Biochemist: Let's take a nanobody aimed at a DinB-like domain-containing protein from Chloroflexota, and work through substitutions one design at a time. The two chains first.
Target sequence: MESNELIIDGLGRVNQLLHRVLKDLPFEMLNEMPSKDTNSISWLLWHLTRVQDHHLSDLEGVPQLWVSSNFYAQFEMDPNGDETGNGHTIEQVKAFNVKDSMLLTRYNDAVFARAKRYLPQLTCKDFNRVLDEPQYDPMPTVGVRLVSVLSDNTQHVGQALFVRGMLQGFGWRV
Starting nanobody sequence: QVQLQESGGGLVQPGGSLRLSCAASGTIISLTAMGWYRQAPGKERELVASIFANGNTKYAESVEGRFTISRDNVKNTLYLQMNSLKPEDTAMYYCRDYNSNSWGQGTQVTVSS

A model of the two together, with the target as the first chain:
Amino acid sequence: MESNELIIDGLGRVNQLLHRVLKDLPFEMLNEMPSKDTNSISWLLWHLTRVQDHHLSDLEGVPQLWVSSNFYAQFEMDPNGDETGNGHTIEQVKAFNVKDSMLLTRYNDAVFARAKRYLPQLTCKDFNRVLDEPQYDPMPTVGVRLVSVLSDNTQHVGQALFVRGMLQGFGWRV
Amino acid sequence: QVQLQESGGGLVQPGGSLRLSCAASGTIISLTAMGWYRQAPGKERELVASIFANGNTKYAESVEGRFTISRDNVKNTLYLQMNSLKPEDTAMYYCRDYNSNSWGQGTQVTVSS
Repeated sequence: MESNELIIDGLGRVNQLLHRVLKDLPFEMLNEMPSKDTNSISWLLWHLTRVQDHHLSDLEGVPQLWVSSNFYAQFEMDPNGDETGNGHTIEQVKAFNVKDSMLLTRYNDAVFARAKRYLPQLTCKDFNRVLDEPQYDPMPTVGVRLVSVLSDNTQHVGQALFVRGMLQGFGWRV
Repeated sequence: QVQLQESGGGLVQPGGSLRLSCAASGTIISLTAMGWYRQAPGKERELVASIFANGNTKYAESVEGRFTISRDNVKNTLYLQMNSLKPEDTAMYYCRDYNSNSWGQGTQVTVSS
């Protein structure tokens, strides 16, 4: 299994778990923070998808689907491609509200579909290309960036599953 | 199988109070998420209040500060305390178990002079 295929398989597992956490999710739980200092299911799934869209678009050298497919408008948010939720305050998380969980699945499906078209084009040499990010030492490669995206996405979808268990209770994930 | 039975509805004057009860069987309400919903004539069923498995509560803006959702784990019963009732609160009230997606048959609340 090549390195690009490993990343695709990992991101595919994230996509599947995103669908699972949203399947039959009561709307009343979608935007609910399980405590005053924690993230909601909707915020976590939006954030992980924004991270994938942002970094993969940058690696490929194309506009983010957030902008080019008008997802920002569907989420009723600004087209700002630098906004991924990283560094959001509790007040920003509280204000985050998704009115239809289908928007989260449509956005992740679109971003993952693009990943499945782009990542097979990458060779071993492409994975070793150093990114011009001098704030890091050593500066990351394409491969390091892709692993970072996969790690971020896996952590946040795992957190979303845990939040659903906290809110819905016994019998979910059995 | 989950069974839910609402009670405590009735006719009350504006400014009055009622406490609705939802007796549950086939589920343990302390281990699940539950909610109260209402449906007025000609309107869609709407959320009134939720209580989640972790104890968090959520209220519709129209009832916040006036209504309180709670549960009695010994009696396995969900409650809705309704204070400062308004004519706009007139509706059929239903309880819901989110885990099984089960509904009760409802209890009528009528607020009028």
Where on the target does the nanobody sit, and what kind of surface is it?

Structural biologist: Numbering simply runs along each chain as shown, with no antibody scheme. The site joins two stretches of the target. One runs from Pro26 through the helical residues Glu28 and Met29 to the loop at Glu32, Met33, Pro34 and Ser35. The other is the helix end at Gly165, Met166, Leu167 and Gln168, followed by a loop through Gly169, Phe170, Gly171 and Trp172. So the nanobody meets two acidic side chains, several greasy ones and some backbone open to hydrogen bonds. Everything we say about structure or ranking is computed: the complexes are predicted, and each design is judged on its modelled interface, not on a measurement.

Biochemist: Then each design is compared with the incumbent, the best so far, which at first is the starting nanobody. Begin with S50K, at the start of CDR2. What does a long, positive side chain do there?

Structural biologist: It ranks far lower, and the incumbent stays. Ser50 only grazes the target's Glu28. Lys50 packs against Glu28 and hydrogen-bonds to its backbone, so on paper it gains contacts. Those contacts don't explain the drop; perhaps the bulk of lysine is poorly accommodated where serine was.

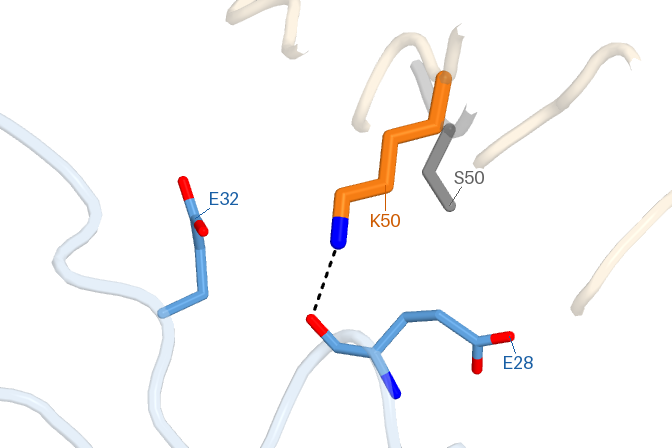
Close-up of S50K, with the old side chain in gray, the new one in orange and the target's Glu28 and Glu32 in blue. Throughout, dashed lines are the polar contacts of just the one model drawn; some don't hold up in repeat predictions, and the text doesn't count them.

Biochemist: Further along CDR2, N54G removes a side chain altogether. How does that design fare?

Structural biologist: It ranks lower, so Asn54 remains. The asparagine side chain hydrogen-bonds to the backbone of the target's Pro34, while its own backbone pairs with that of Met166. Gly54 keeps only a light touch on Met166, and the neighboring Asn56 loses its bond to the backbone of Met33. The likely reason is that glycine has no side chain with which to hold Pro34.

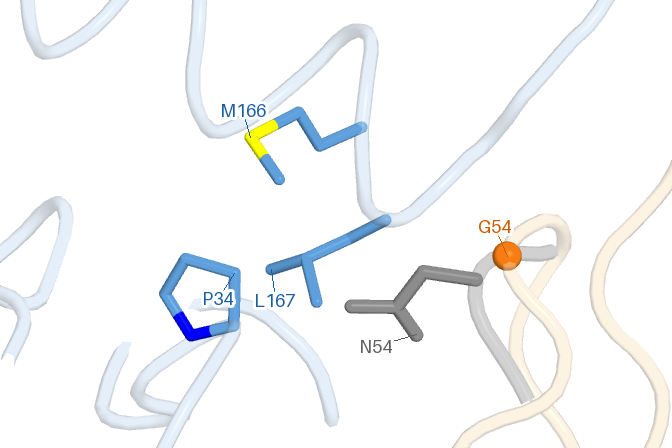
Close-up of N54G, with the target's Pro34, Met166 and Leu167.

Biochemist: Now CDR3: R96Y, which swaps a positive charge for a neutral aromatic ring.

Structural biologist: This one ranks higher and becomes the incumbent. That is surprising at first, because Arg96 forms a salt bridge with the target's Glu28 and Tyr96 makes no lasting contact of its own. The gains are elsewhere: Ala33 now packs against Gln168, and Lys58 packs on Glu28 and hydrogen-bonds to its backbone. Perhaps those contacts make up for the lost salt bridge, but they don't show how Tyr96 brings them about.

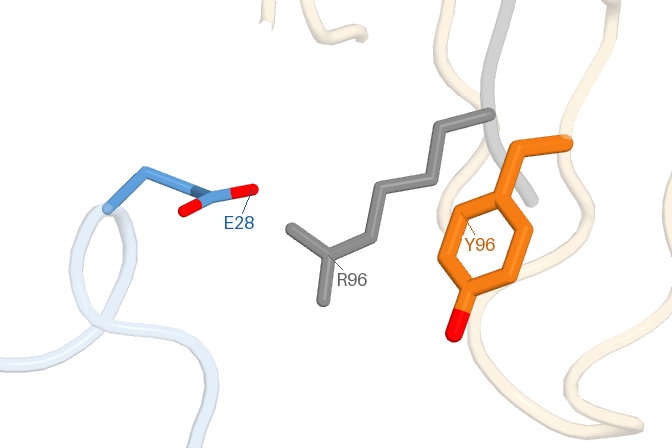
Close-up of R96Y, with the target's Glu28.

Biochemist: With Tyr96 in place, take N56P in CDR2.

Structural biologist: That design ranks lower, and Asn56 is kept. In the incumbent, the Asn56 side chain hydrogen-bonds to the target's Glu32 and to the backbones of Met33 and Pro34. Pro56 merely brushes Pro34. Proline's side chain has no hydrogen-bonding group, which probably accounts for much of the loss.

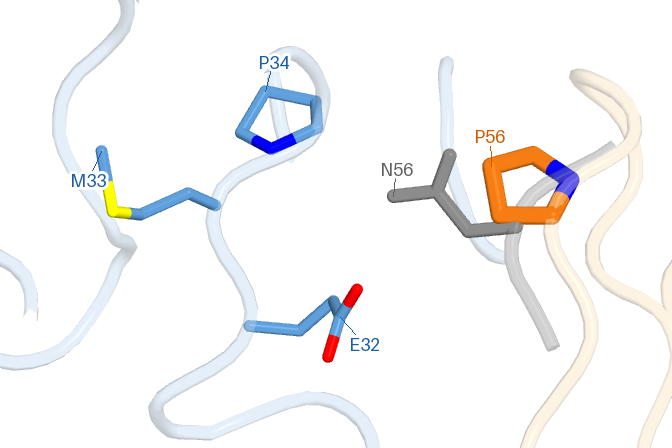
Close-up of N56P, with the target's Glu32, Met33 and Pro34.

Biochemist: N56D is a gentler swap at the same position, close to asparagine in size but negatively charged.

Structural biologist: It also ranks lower, leaving the incumbent unchanged. The three hydrogen bonds of Asn56 disappear, Asp56 ends up near the target's Glu32, and Lys58 no longer packs on Glu28. Two negative charges repel, so the clash of charge with Glu32 is the plausible cause.

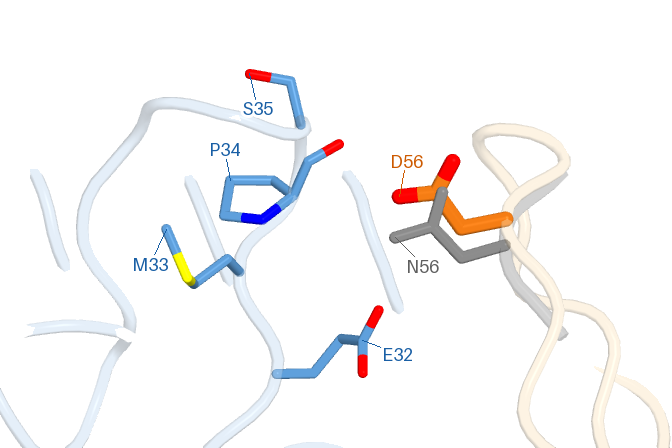
Close-up of N56D, with the target's Glu32, Met33, Pro34 and Ser35.

Biochemist: Back to CDR3 for N99L, polar to greasy.

Structural biologist: The design ranks higher, and Leu99 is carried forward. Asn99 hydrogen-bonds to the Gln168 side chain and to the backbones of Gln168 and Phe170, and it packs on Gln168. Leu99 gives all of that up and instead packs on Gly169, Gly171 and Trp172 of the target. A greasy side chain beside a tryptophan is a sensible match, and here that seems to outweigh the lost hydrogen bonds.

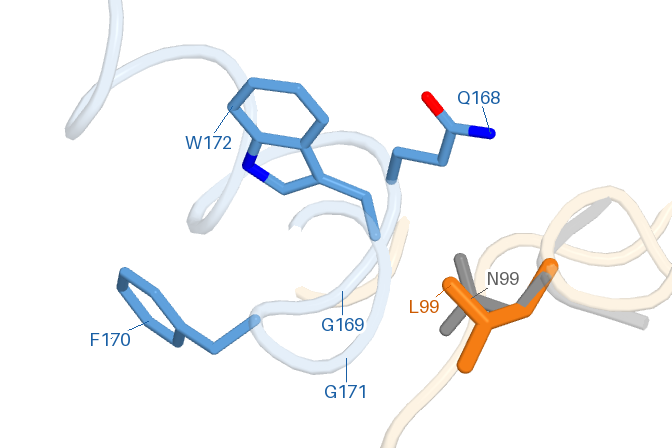
Close-up of N99L, with the target's Gln168, Gly169, Phe170, Gly171 and Trp172.

Biochemist: F52S is next, a small polar side chain in place of a large aromatic one in CDR2.

Structural biologist: It ranks far lower, so Phe52 stays. The phenylalanine packs against Glu28, Met29, Glu32 and Leu167, bridging both stretches of the site. Ser52 reaches only Leu167, and extra packing of Lys58 on Glu32 does not rescue the design. Serine is probably just too small to cover that greasy surface.

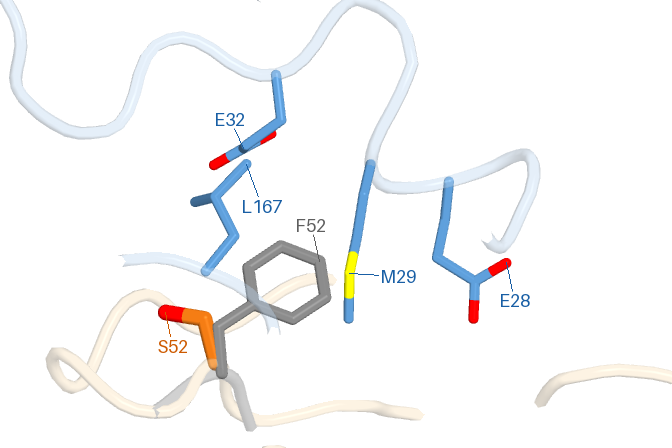
Close-up of F52S, with the target's Glu28, Met29, Glu32 and Leu167.

Biochemist: In CDR3, Y98L keeps a greasy residue but drops the ring and its hydroxyl.

Structural biologist: That ranks far lower too, and Tyr98 remains. Tyr98 packs on the target's Pro26, Glu28 and Met29, its side chain hydrogen-bonds to Glu28, and its backbone bonds to Gln168. Leu98 keeps only the packing on Pro26 and Glu28. Ala33 also loses its contacts with Gln168, and Lys58 its bond to the Glu28 backbone, while Leu31 gains a backbone pairing with Phe170. Leucine cannot replace the hydroxyl's bond to Glu28, which may be part of the cost.

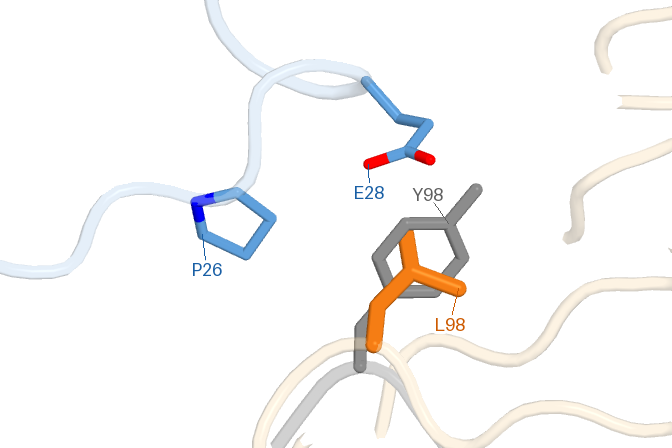
Close-up of Y98L, with the old binder laid onto the new pose and the target's Pro26 and Glu28.

Biochemist: Now a pair, N54V/L99N: valine in CDR2, and asparagine back at position 99.

Structural biologist: Together they rank lower, and neither is kept. Val54 holds the backbone pairing and packing with Met166 but loses the side-chain bond to the Pro34 backbone. Asn99 regains its hydrogen bonds around Gln168 and Phe170 and gives up the packing on Gly169, Gly171 and Trp172. Losing the greasy contact with Trp172 may matter again, as the earlier swap at 99 suggests, but this design alone cannot divide the blame.

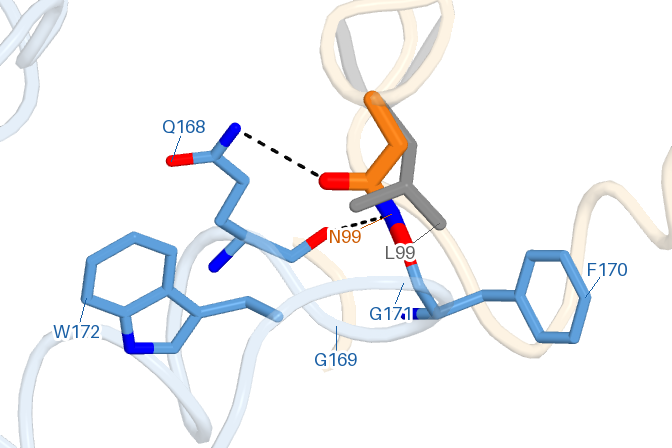
Close-up of L99N, with the target's Gln168, Gly169, Phe170, Gly171 and Trp172.

Biochemist: Another CDR3 pair, Y98R/L99W, brings a positive charge and a bigger ring.

Structural biologist: The pair ranks far lower, and the incumbent holds. Arg98 does form a salt bridge with Glu28, but it packs only on Pro26 and loses the backbone bond to Gln168. Trp99 moves its packing to Phe170 and Gly171, away from Gly169 and Trp172. Tyr37 also loses its hydrogen bond to Glu28. One new salt bridge apparently doesn't repay so much lost packing, though the two substitutions can't be separated.

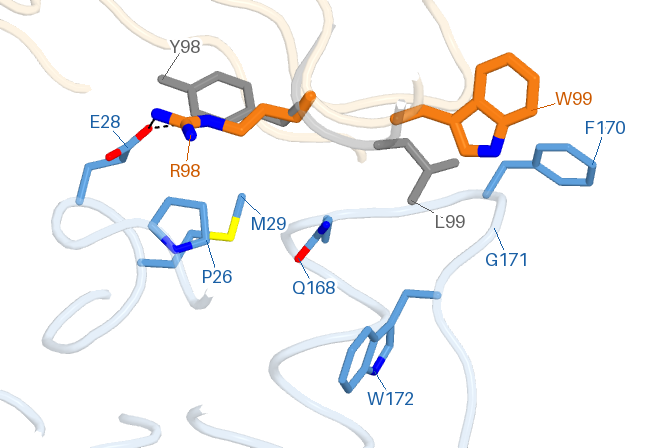
Close-up of Y98R/L99W, with the target's Pro26, Glu28, Met29, Gln168, Phe170, Gly171 and Trp172.

Biochemist: F52Y adds just one hydroxyl to the CDR2 phenylalanine.

Structural biologist: Even so, it ranks far lower, and Phe52 is retained. Tyr52 still packs on Met29, Glu32 and Leu167, and it gains a hydrogen bond to the backbone of Glu28. It loses its packing on Glu28, and Asn56 loses its bond to Glu32. These changes look modest for so large a drop; a polar group in a mostly greasy contact may be unwelcome, but that is a tentative reading.

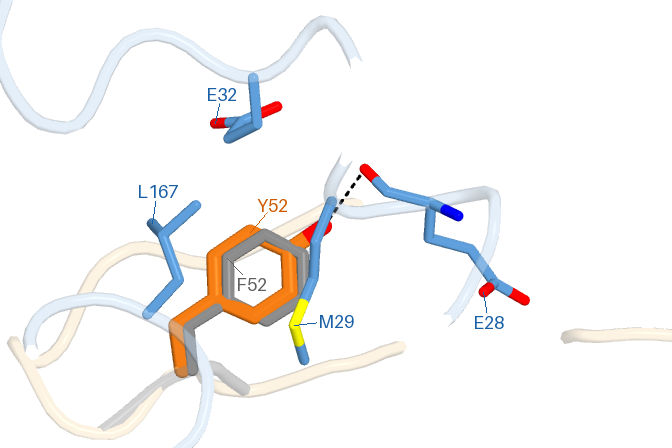
Close-up of F52Y, with the target's Glu28, Met29, Glu32 and Leu167.

Biochemist: S50G/Y98H trims one residue in CDR2 and puts a smaller ring in CDR3.

Structural biologist: This design ranks far lower, and the incumbent stays. His98 still packs on Pro26 and Met29 and hydrogen-bonds to Glu28, but its packing on Glu28 and its backbone bond to Gln168 are gone. Gly50 has no lasting contact, where Ser50 had little to lose. Asn54 stops packing on Met166, while Leu31 begins to pack on Phe170. Histidine's smaller ring may cover less of the target than tyrosine's, but glycine's share is unknown.

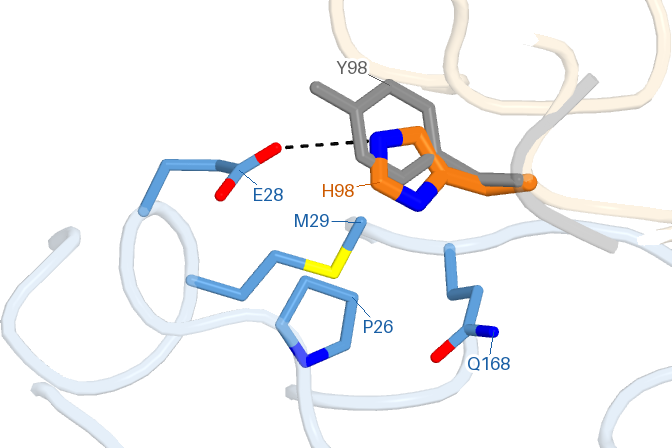
Close-up of Y98H, with the target's Pro26, Glu28, Met29 and Gln168.

Biochemist: Next, A53G/N54D, two neighbors in CDR2.

Structural biologist: It ranks far lower, and both original residues stay. In the incumbent, Ala53 pairs backbone to backbone with Leu167, and Asn54 does the same with Met166 while also packing on it and bonding to the Pro34 backbone. For the new pair, the model gives no placement reliable enough to read contacts from. Glycine's added flexibility might loosen this stretch, but the structure can't confirm that or separate the two changes.

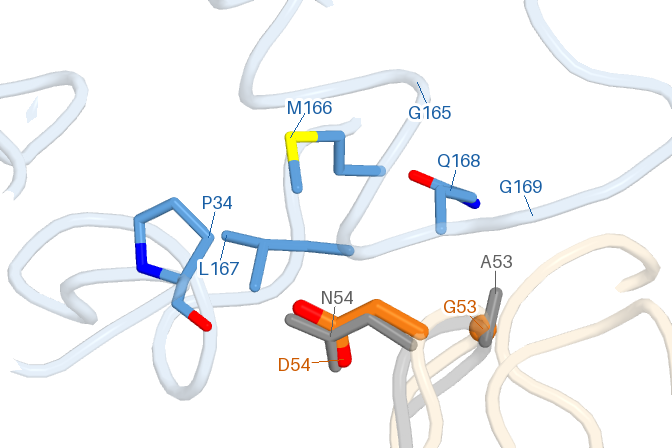
Close-up of A53G/N54D, with the target's Pro34, Gly165, Met166, Leu167, Gln168 and Gly169.

Biochemist: And N54Y, a large aromatic at position 54?

Structural biologist: It ranks far lower, so Asn54 is kept. Again the new residue isn't positioned with any certainty, so the contacts of Asn54 with Pro34 and Met166 can't be counted on. Tyrosine may simply be too large for the space asparagine fills.

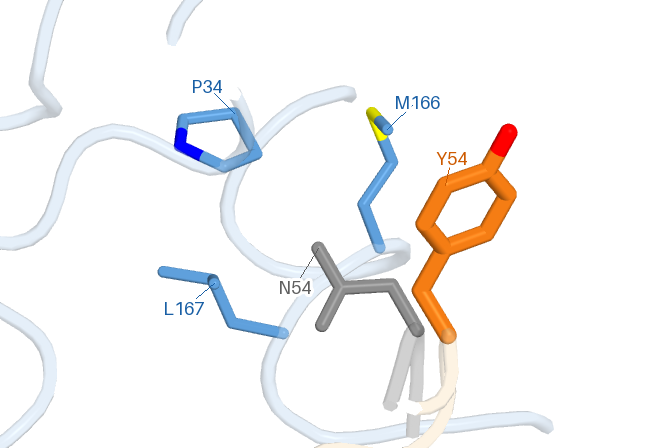
Close-up of N54Y, with the target's Pro34, Met166 and Leu167.

Biochemist: F52L/N56F moves the aromatic ring from one CDR2 position to another.

Structural biologist: The design ranks far lower, and the incumbent is unchanged. Leu52 packs on Met29 and Glu32 but no longer on Glu28 or Leu167. Phe56 packs on Pro34 and Ser35 in place of Asn56's three hydrogen bonds. Ala53 gains packing on Leu167, yet Tyr37 and Lys58 lose hydrogen bonds to Glu28, and Asn54 its packing on Met166. Leucine's smaller reach and phenylalanine's lack of hydrogen-bonding groups could both contribute, in unknown proportion.

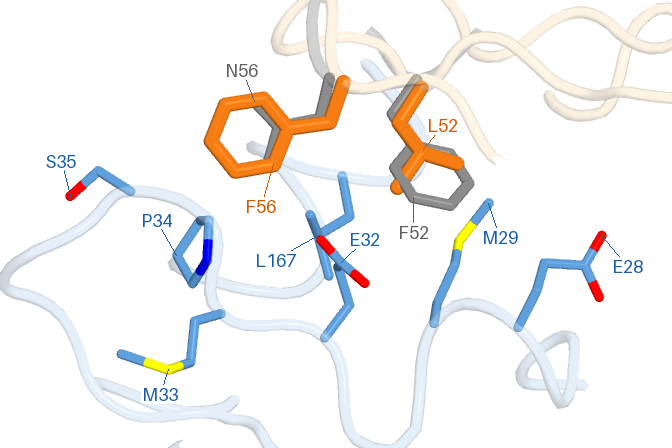
Close-up of F52L/N56F, with the target's Glu28, Met29, Glu32, Met33, Pro34, Ser35 and Leu167.

Biochemist: F52Q puts a long, flexible, polar side chain at 52.

Structural biologist: That ranks far lower, and Phe52 remains. The model can't settle where Gln52 goes, so no replacement contacts can be claimed for the packing on Glu28, Met29, Glu32 and Leu167. A polar amide is likely a poor stand-in for a greasy ring here.

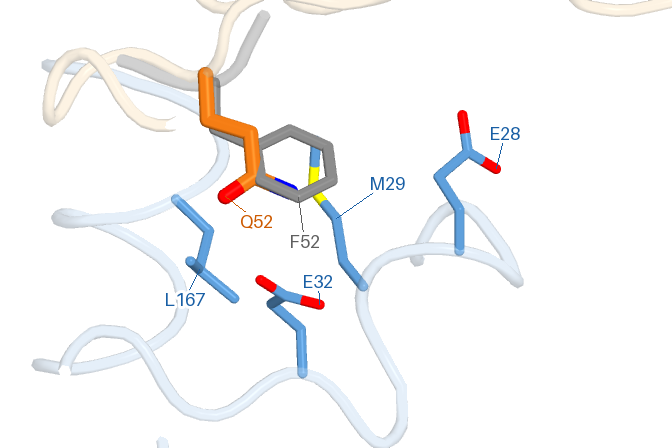
Close-up of F52Q, with the target's Glu28, Met29, Glu32 and Leu167.

Biochemist: Take A53V/N54V, two branched, greasy residues side by side in CDR2.

Structural biologist: This pair ranks higher and becomes the incumbent. Val53 keeps the backbone pairing with Leu167 and adds packing on it. Val54 gives up the side-chain bond to the Pro34 backbone but packs on Pro34 and Met166, and keeps its backbone pairing with Met166. The added greasy contact probably helps, though the pair doesn't show how much each valine contributes.

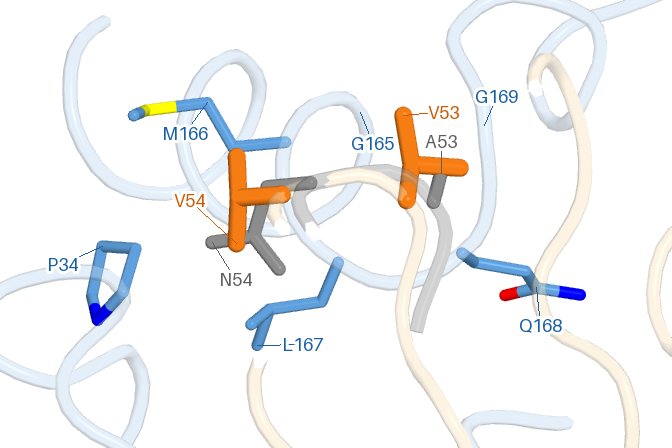
Close-up of A53V/N54V, with the target's Pro34, Gly165, Met166, Leu167, Gln168 and Gly169.

Biochemist: Which design stands as the best overall, and how does it differ from the start?

Structural biologist: The A53V/N54V design does. It carries R96Y, N99L, A53V and N54V, and it ranks far higher than the starting nanobody, with a confidently predicted interface.
Final nanobody sequence: QVQLQESGGGLVQPGGSLRLSCAASGTIISLTAMGWYRQAPGKERELVASIFVVGNTKYAESVEGRFTISRDNVKNTLYLQMNSLKPEDTAMYYCYDYLSNSWGQGTQVTVSS

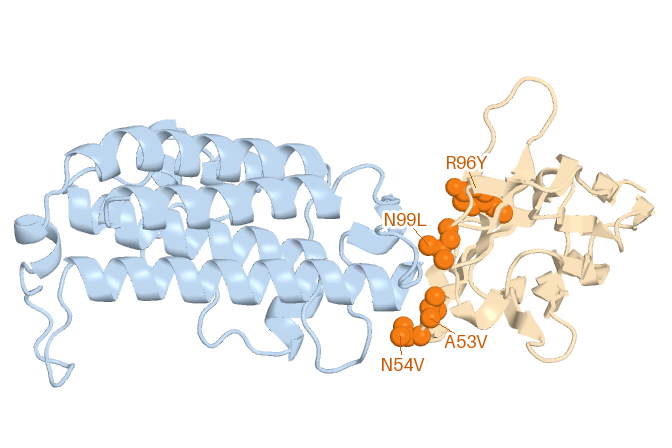
The whole final complex, with the target in pale blue, the binder in pale orange and the side chains that differ from the start as orange spheres.

Biochemist: So what does this target want from a binder?

Structural biologist: The predictions favor a greasy center with well-placed polar contacts around it. Position 52 wants phenylalanine, against Glu28, Met29, Glu32 and Leu167: serine, tyrosine and glutamine all rank far lower, as does leucine when paired with N56F. Position 98 wants tyrosine, which combines packing with a hydrogen bond to Glu28. Leucine alone fails to replace it, and arginine and histidine fare badly in pairs.

At 99, leucine is favored over asparagine for its packing near Trp172; tryptophan is tested only alongside Y98R. At 56, asparagine suits Glu32 and the nearby backbone. Proline and aspartate rank lower there, and phenylalanine does so only in a pair.

Positions 53 and 54 favor valines together, against Leu167, Met166 and Pro34. Val54 without Val53 appears only beside L99N, in a design that ranks lower, so its own value is open. Glycine or tyrosine at 54 is best avoided.

At 96, tyrosine is preferred to arginine despite the lost salt bridge, for reasons the contacts leave unclear. At 50, lysine is disfavored, while glycine is unresolved. Lys58 is never varied, but in the final model it packs on Glu28 and forms a salt bridge with Glu32, so keeping a positive charge there looks sensible.

The broader lesson is to avoid negative charge near Glu32, and not to assume that a new salt bridge or hydrogen bond will pay for lost packing.